# Designing a minibinder against a DUF3848 protein

The target is a DUF3848 domain-containing protein from Coprobacillaceae.

Target sequence: MNPQQLKNKLNKKIQKEYDEFIERLKLLSPEQIIERSYEKVFKEELMTTVQYKELSKSEINALLKMDYPLDSLYQEWLKNDLSYIPLIEDTVDDHMKKVMKLQKKDSLER

Starting binder: SEEIKKDIKEIDEKIKELAKQAKELSKKLSKSKNSKIRKINKELYERFKSIVKEYKSNLSDYDPDDLILAASTLVKGSILVILMKLLLREDKKQ

Here is the predicted structure of the unmutated complex.
């Protein structure tokens, strides 16, 4: 199977996985839908990225061998330092360092 | 459905707050001396407005699809505002 035929097969597999994820999401409670909206947005973005990205034959085959390639990509995305979550965490950490520094200063002045 | 309608209204208020933030950030970034930053700002803010417009035009029956749309719009808008905040931080380094 040539690389384009393999890529078309991969795109169909990922689209099916995404569509099934959306159908399951619709069955959840409103609160659970809201909690999983980050996952929905980034799975959609990852799917689009795979559709446009030029992948080697070996990369395509590796993804095709997975039961849930889209979820696997999403789990790798969550480990990325540039992801949305680490950015929020950095903002909180910076604030807490300022607060703790002020508390230490107040304690020393007593 | 009533619970979904209430949740969508709460999300809508948060989207309105993000819109105020995005507008203020766009205004600050439009004054940047760096033409690349001004171009990226324009692209980010136009994308933000487009996402909100699409959300408003597609909201209909207050079903689970509408809640997914509203919650997705809030996530996308929040990411764009954060990217604009990062862009402003980069502009201040120059």
């Amino acid at each position: 199977m040539n690389p384009q035929q393999l890529k078309n097969k991969l795109n169909k597999k990922i689209q099916k996985e995404y569509d099934e994820f959306i159908e399951r999401l619709k069955l959840l409670s409103p609160e659970q839908i809201i909690e999983r909206s980050y996952e929905k947005v980034f799975k959609e973005e990852l799917m689009t990225t795979v559709q446009y990205k030029e992948l080697s034959k070996s990369e395509i085959n590796a993804l095709l061998k997975m039961d849930y390639p889209l979820d696997s990509l999403y789990q790798e995305w969550l480990k990325n330092d540039l992801s949305y979550i680490p950015l929020i965490e950095d903002t909180v950490d910076d604030h807490m360092k300022k607060v703790m520094k002020l508390q230490k200063k107040d304690s020393l002045e007593r | 459905s009533e619970e979904i309608k209430k949740d969508i209204k709460e999300i809508d208020e948060k989207i309105k707050e993000l819109a105020k933030q995005a507008k203020e950030l766009s205004k600050k970034l439009s004054k940047s001396k760096n033409s690349k930053i001004r171009k990226i700002n324009k692209e980010l803010y136009e994308r933000f407005k487009s996402i909100v417009k699409e959300y408003k035009s597609n909201l209909s029956d207050y079903d689970p699809d509408d809640l997914i749309l509203a919650a997705s719009t809030l996530v996308k808008g929040s990411i764009l505002v954060i990217l604009m905040k990062l862009l402003l931080r980069e502009d201040k380094k120059q």

Every structure and outcome here is a computed view of the interface, not a laboratory measurement.

## 1. How does the binder swap Ile79Val affect binding?

Negatively, the prediction says. The binder's Ile79, on its third helix, rests against the target's Phe42 and Tyr84. Valine is one carbon shorter and may reach those rings less well in this starting pose, but the variant cannot be placed reliably enough to tell. The starting sequence remains the working design.

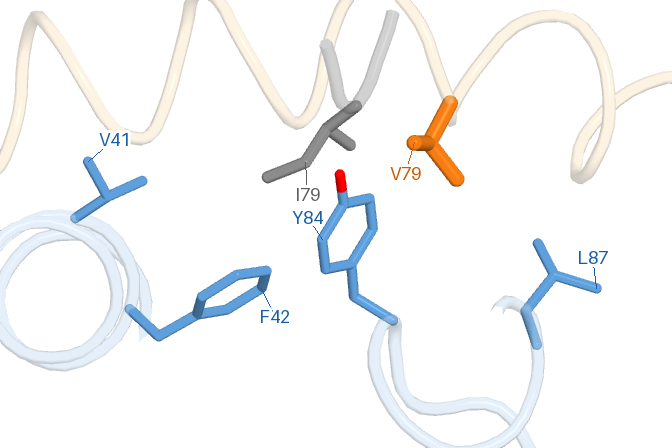
Ile79Val overlaid on the earlier pose near target Phe42 and Tyr84, with the old side chain gray, the new one orange and target residues blue. Only one of the repeated predictions is pictured each time, with dashes for its possible hydrogen bonds; the description keeps to bonds found in a majority of the models.

## 2. Does Ala71Leu do anything to binding?

Yes, it is predicted to weaken it, and the swap is dropped. The binder's Ala71 sits against target Ile34. The leucine variant finds no dependable pose, perhaps because a gap that suits a methyl group cannot take a larger side chain.

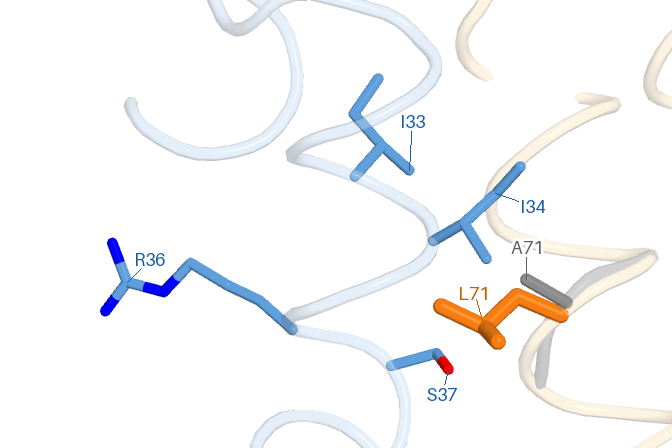
Ala71Leu overlaid on the earlier pose near target Ile34 and Ser37.

## 3. Does Ile68Gln enhance affinity over the working design?

No, predicted affinity falls, so isoleucine stays. The binder's Ile68 lies among target Leu25, Lys26, Ile33 and Lys40. Lysine stems are greasy, so this patch probably suits a hydrocarbon better than glutamine's polar amide, though the variant's placement is uncertain.

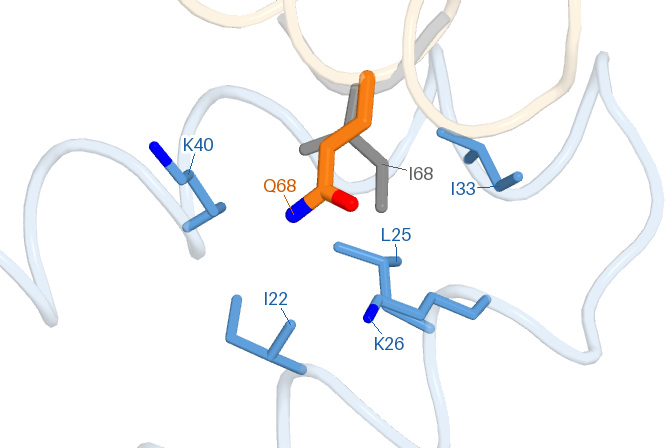
Ile68Gln overlaid on the earlier pose near target Leu25, Lys26, Ile33 and Lys40.

## 4. If only better binders qualify, does Ile68Met with Ser72Phe make the cut?

It doesn't; predicted binding goes down, with no clear pose. The binder's Ser72 hydrogen-bonds to target Lys40, which phenylalanine's side chain cannot do. Methionine keeps binder position 68 hydrophobic but changes its shape. Either swap could be responsible.

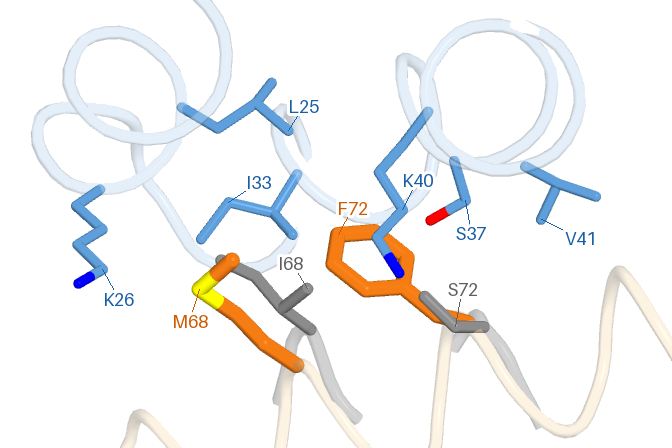
Ile68Met and Ser72Phe near target Leu25, Ile33 and Lys40.

## 5. Are Arg47Thr, Asp65Tyr and Leu67Gly an improvement or a regression?

A predicted regression, and none is kept. The binder's Leu67 covers target Pro30, Ile33 and Ile34, its Asp65 forms a salt bridge with target Lys26, and its Arg47 only grazes target Glu45. Glycine removes a side chain and tends to loosen helices, while tyrosine removes the bridging charge. Without a trustworthy pose, both remain suspects.

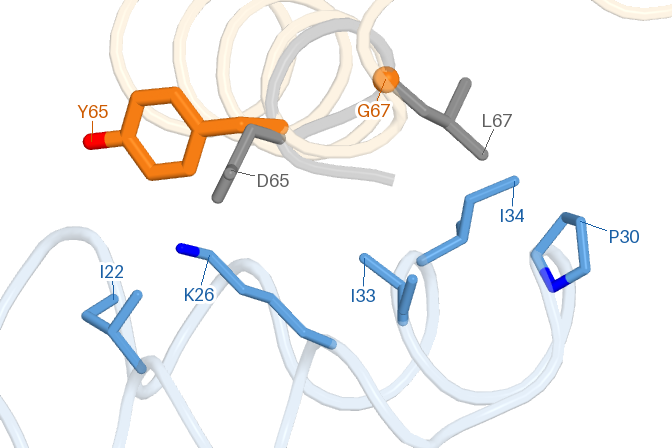
Leu67Gly and Asp65Tyr near target Lys26, Pro30, Ile33 and Ile34.

## 6. Is the variant with Asp65Trp, Ala71Phe and Leu86Trp worse at binding?

Yes, it is modelled as worse and is set aside. The three original residues touch target Lys26, Ile34 and Leu87, respectively. Where the bulky replacements sit is unresolved, but crowding at binder position 71 would echo step 2, and the salt bridge is forfeited too.

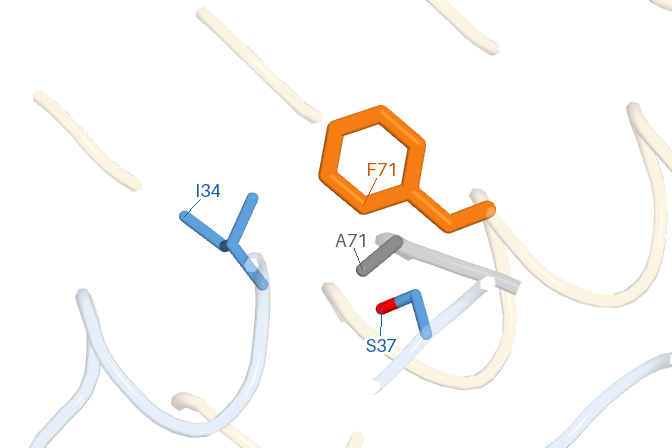
Ala71Phe near target Ile34 and Ser37.

## 7. What is the impact of Glu3Trp, Leu67Lys and Ile82Met?

Negative, by prediction, so the working design stands. The binder's Glu3 touches target Pro30, and its Ile82 touches target Tyr84. Lysine at binder position 67 would bring a charge to the target's nonpolar Pro30, Ile33 and Ile34. That is a plausible cost, but three swaps and an uncertain pose leave the cause open.

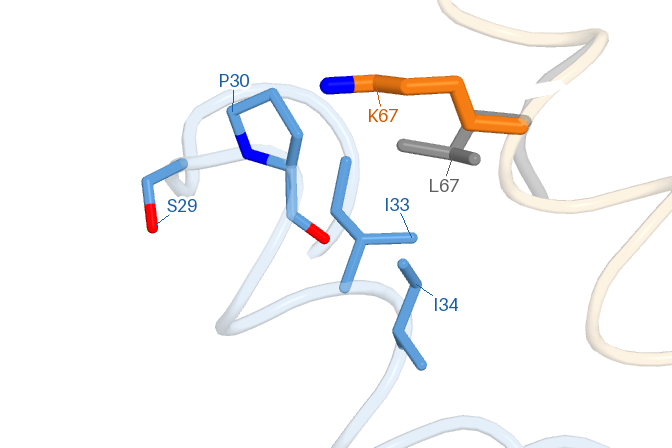
Leu67Lys overlaid on the earlier pose near target Pro30, Ile33 and Ile34.

## 8. Do Ile11Val, Val75Tyr and Ile79Leu change binding at all?

Yes, they are expected to weaken it, and all are discarded. The binder's Val75 nestles among target Ser37, Tyr38 and Val41, where tyrosine may be too large. The subtler swaps could disturb packing on target Ile34, Phe42 and Tyr84. No reliable structure separates these possibilities.

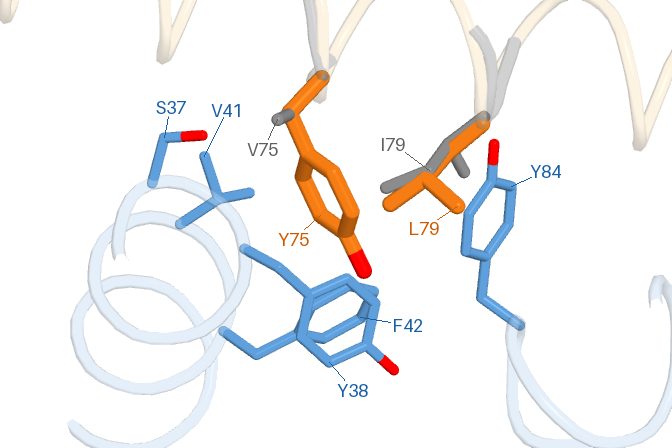
Val75Tyr and Ile79Leu overlaid on the earlier pose near target Tyr38, Val41 and Phe42.

## 9. Do Ile68Trp, Ala71Asn and Ile82Val raise affinity?

No, computed affinity is diminished, and nothing carries forward. Tryptophan may crowd the patch around target Leu25, asparagine brings a polar group toward target Ile34, and valine offers target Tyr84 less surface. These are inferences from the old contacts, since the variant has no settled placement.

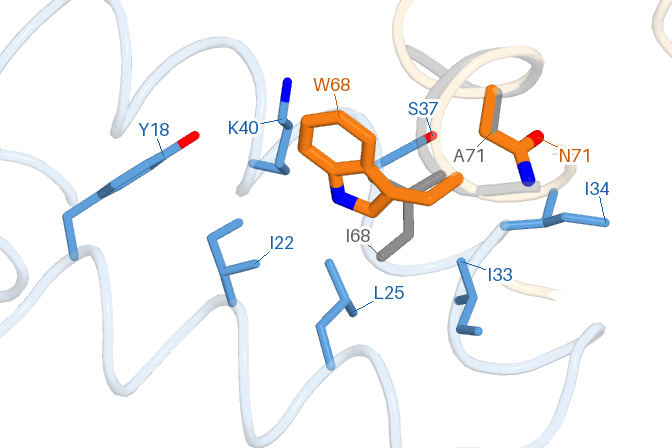
Ile68Trp and Ala71Asn overlaid on the earlier pose near target Leu25, Ile33 and Ile34.

## 10. Does Ile68Arg with Val75Ile earn a place?

It doesn't; modelled binding drops and the pose is uncertain. Arginine would put a positive charge beside target Lys26 and Lys40, which probably repel it. Isoleucine adds a carbon near target Val41, an effect this step cannot isolate.

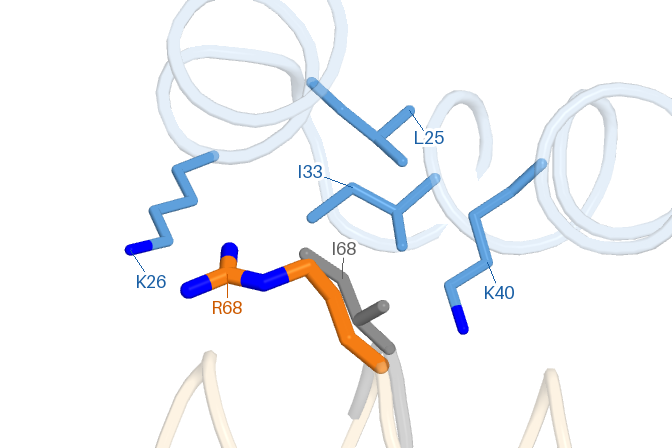
Ile68Arg overlaid on the earlier pose near target Lys26 and Lys40.

## 11. Is Asp7Tyr a gain or a loss for binding?

A large predicted gain, and it joins the working design. On the binder's first helix, Asp7 touches only target Ile34. Tyr7 spreads across target Pro30, Glu31 and Ile34 and hydrogen-bonds to Glu31. The ring probably buries nonpolar surface, while its hydroxyl suits an acidic neighbour that aspartate would tend to repel.

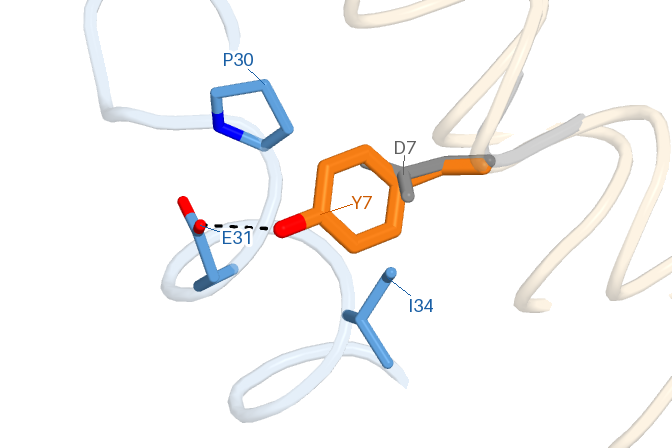
Asp7Tyr near target Pro30, Glu31 and Ile34, with the old binder overlaid on the new pose.

## 12. Do Lys36Tyr, Asp65Tyr and Glu90Leu make binding worse?

No, it is predicted to be about equivalent, and the swaps are not adopted. The binder's Tyr65 trades the salt bridge for packing on target Ile22 and Lys26, and its Ile68 picks up target Ile33. Those gains may offset the lost charge pair. Binder positions 36 and 90 make no lasting contact before or after.

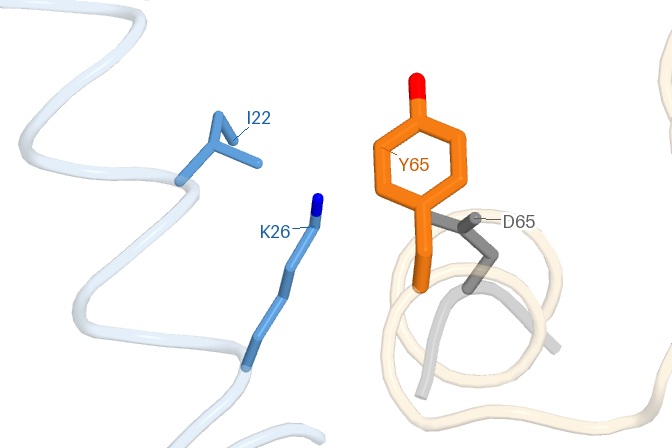
Asp65Tyr near target Ile22 and Lys26.

## 13. How would you describe the effect of Lys23Glu?

Negligible, according to the prediction, so lysine stays. Neither side chain at binder position 23 holds a contact with the target, which probably explains why even a charge reversal matters so little.

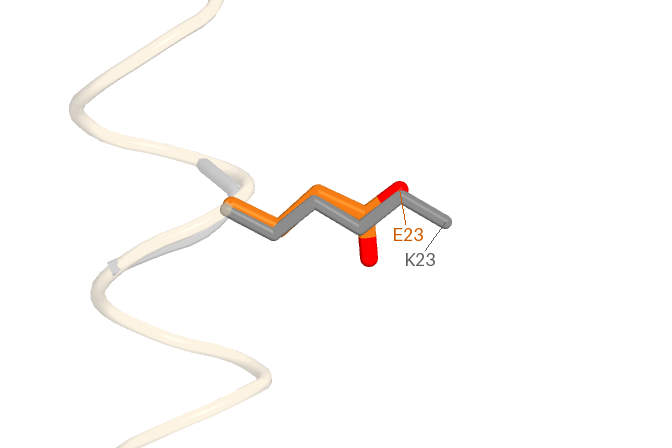
Lys23Glu, with the old binder overlaid on the new pose and no target residue close enough to draw.

## 14. Does Leu67Val make any difference to binding?

Yes, it sharply weakens predicted binding and is rejected. Valine still touches target Pro30 and Ile33 but no longer reaches Ile34. The binder's Tyr7 also loses its hydrogen bond to target Glu31, although its Ile68 gains contact with target Ile33. Leucine's length seems to support both its own packing and the tyrosine's position.

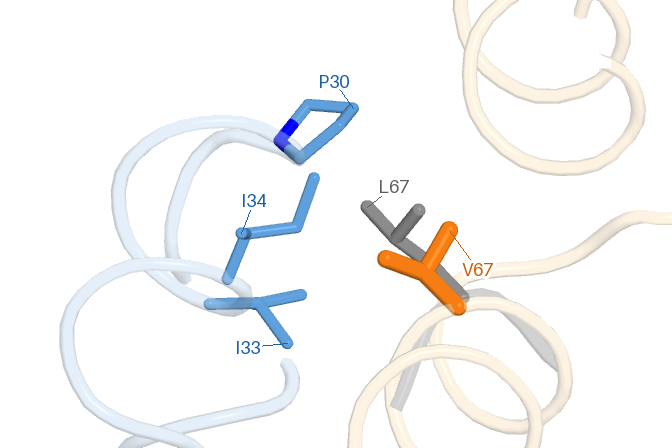
Leu67Val near target Pro30, Ile33 and Ile34.

## 15. Is affinity enhanced by Ile68Trp, Arg89Gly and Glu90Gln?

No, predicted affinity is greatly diminished, and the working design is unchanged. Of the original residues, only the binder's Ile68 steadily engages the target, at Leu25, Lys26 and Lys40. Tryptophan's bulk is the likeliest cause, though glycine could also fray the helix, and no credible pose emerges to check against.

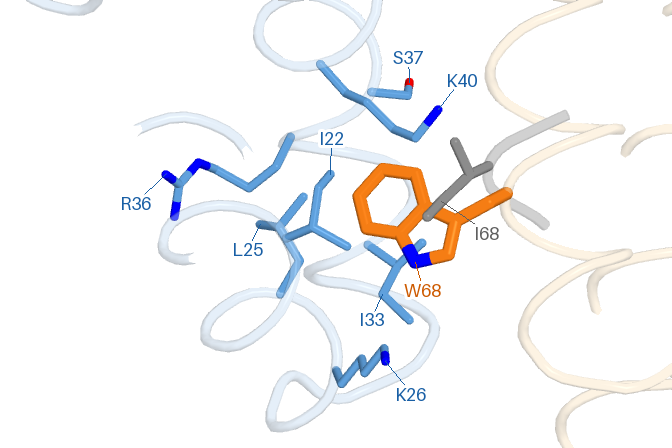
Ile68Trp near target Leu25, Lys26 and Lys40.

## 16. Do Ile79Val, Ile82Ala and Arg89Lys qualify for keeping?

They qualify; predicted binding goes up, and all three carry forward. The pose shifts, and binder position 79 loses its steady contact with target Phe42. Binder positions 82 and 89 have none before or after, so the contacts do not explain the gain. Ile79Val alone fares worse in step 1, suggesting that its effect depends on context or is outweighed here.

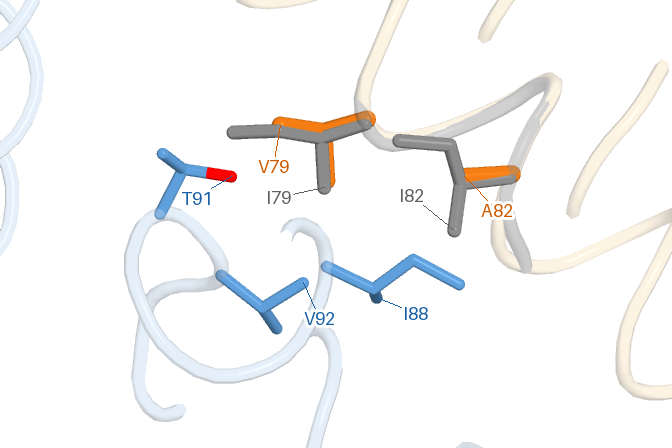
Ile79Val and Ile82Ala near target Ile88, Thr91 and Val92, with the old binder overlaid on the new pose.

## 17. Is Ile11Trp with Ile68Glu an advance or a setback?

A large predicted setback, and both are dropped. The binder's Ile11 leans on target Ile34, where tryptophan may not fit. Glutamate might seem a match for target Lys26 and Lys40, but it sacrifices hydrophobic packing against them and Leu25. The variant has no convincing placement, and neither swap can be singled out.

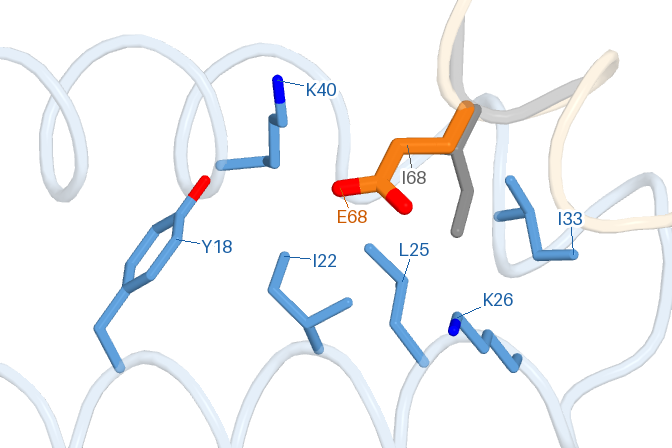
Ile68Glu overlaid on the earlier pose near target Leu25, Lys26 and Lys40.

## 18. Does the Val75Ile variant bind worse than the working design?

No, it is modelled as roughly equal, and valine stays. Isoleucine keeps contact with target Ser37 and Val41 but loses Tyr38, so the site appears to tolerate an extra carbon without rewarding it. This points toward Ile68Arg as the problem in step 10, although the background differs.

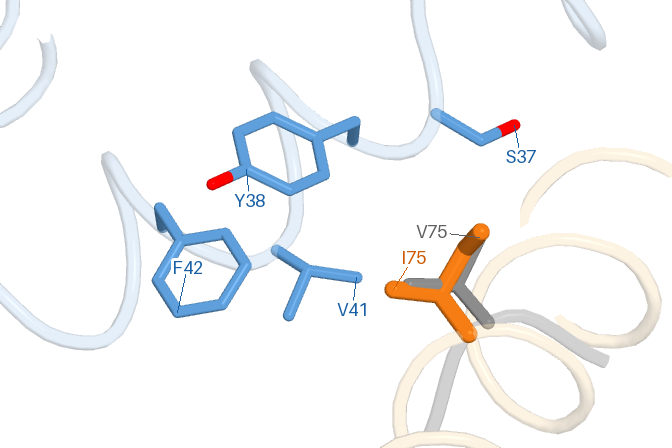
Val75Ile near target Ser37, Tyr38 and Val41.

## 19. What effect do Pro64Ile and Leu83Gln have on binding?

A positive one, by prediction, and both are kept. The binder's Pro64 touches target Lys26, while Ile64 also reaches target Ile33, plausibly extending the hydrophobic patch. The binder's Gln83 settles against target Tyr84, whereas leucine has no steady partner. Either swap could supply the gain.

Elsewhere, the binder's Glu3 leaves target Pro30, and its Asp65 stops packing on target Lys26 but keeps the salt bridge. Its Lys76 is no longer close to target Lys40, which may ease repulsion.

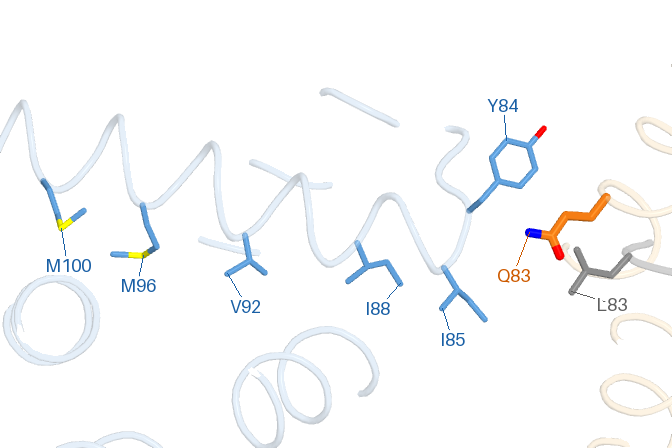
Leu83Gln near target Tyr84, Ile85 and Ile88.

## What this target wants from a binder

The best design carries Asp7Tyr, Pro64Ile, Ile79Val, Ile82Ala, Leu83Gln and Arg89Lys. It is predicted to bind far better than the start, with a confidently modelled interface.

Final sequence: SEEIKKYIKEIDEKIKELAKQAKELSKKLSKSKNSKIRKINKELYERFKSIVKEYKSNLSDYDIDDLILAASTLVKGSVLVAQMKLLLKEDKKQ

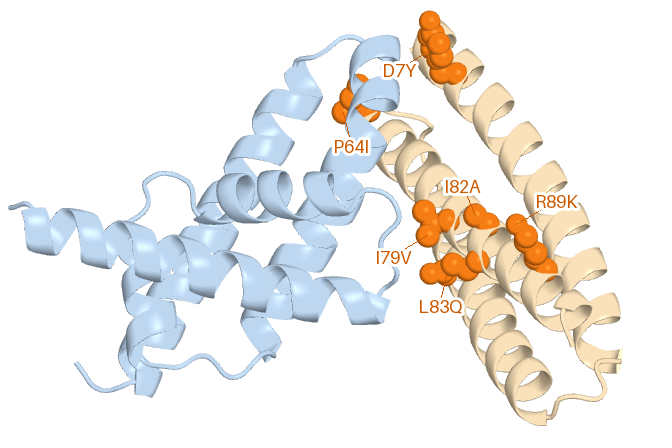
The final complex, with the target pale blue, the binder pale orange and side chains that differ from the start as orange spheres.

The predictions favor close hydrophobic cover over target Pro30, Ile33 and Ile34, supplied by the binder's Tyr7, Ile11, Ile64, Leu67 and Ala71. Single swaps give the clearest guidance for the binder: tyrosine at 7, offering both a ring and a hydrogen bond to target Glu31, leucine's reach at 67, and a small side chain at 71. They also favor Ile68 against target Leu25, Lys26 and Lys40. Every variant replacing it fares worse, though only glutamine is tested alone.

Further along the binder, valine or isoleucine suits position 75, beside target Ser37 and Val41. In the final pose, the binder's Lys76, Val79, Gln83 and Arg47 meet target Val41, Phe42, Tyr84 and Ile85, respectively. Its Ser72 hydrogen-bonds to target Lys40, and its Asp65 pairs with target Lys26, though that salt bridge appears replaceable.

The predictions argue against shortening binder position 67, enlarging 71 or making 68 polar. Less directly, combined swaps warn against charge at 67 or 68 and large aromatic rings at 11, 68, 72 or 75.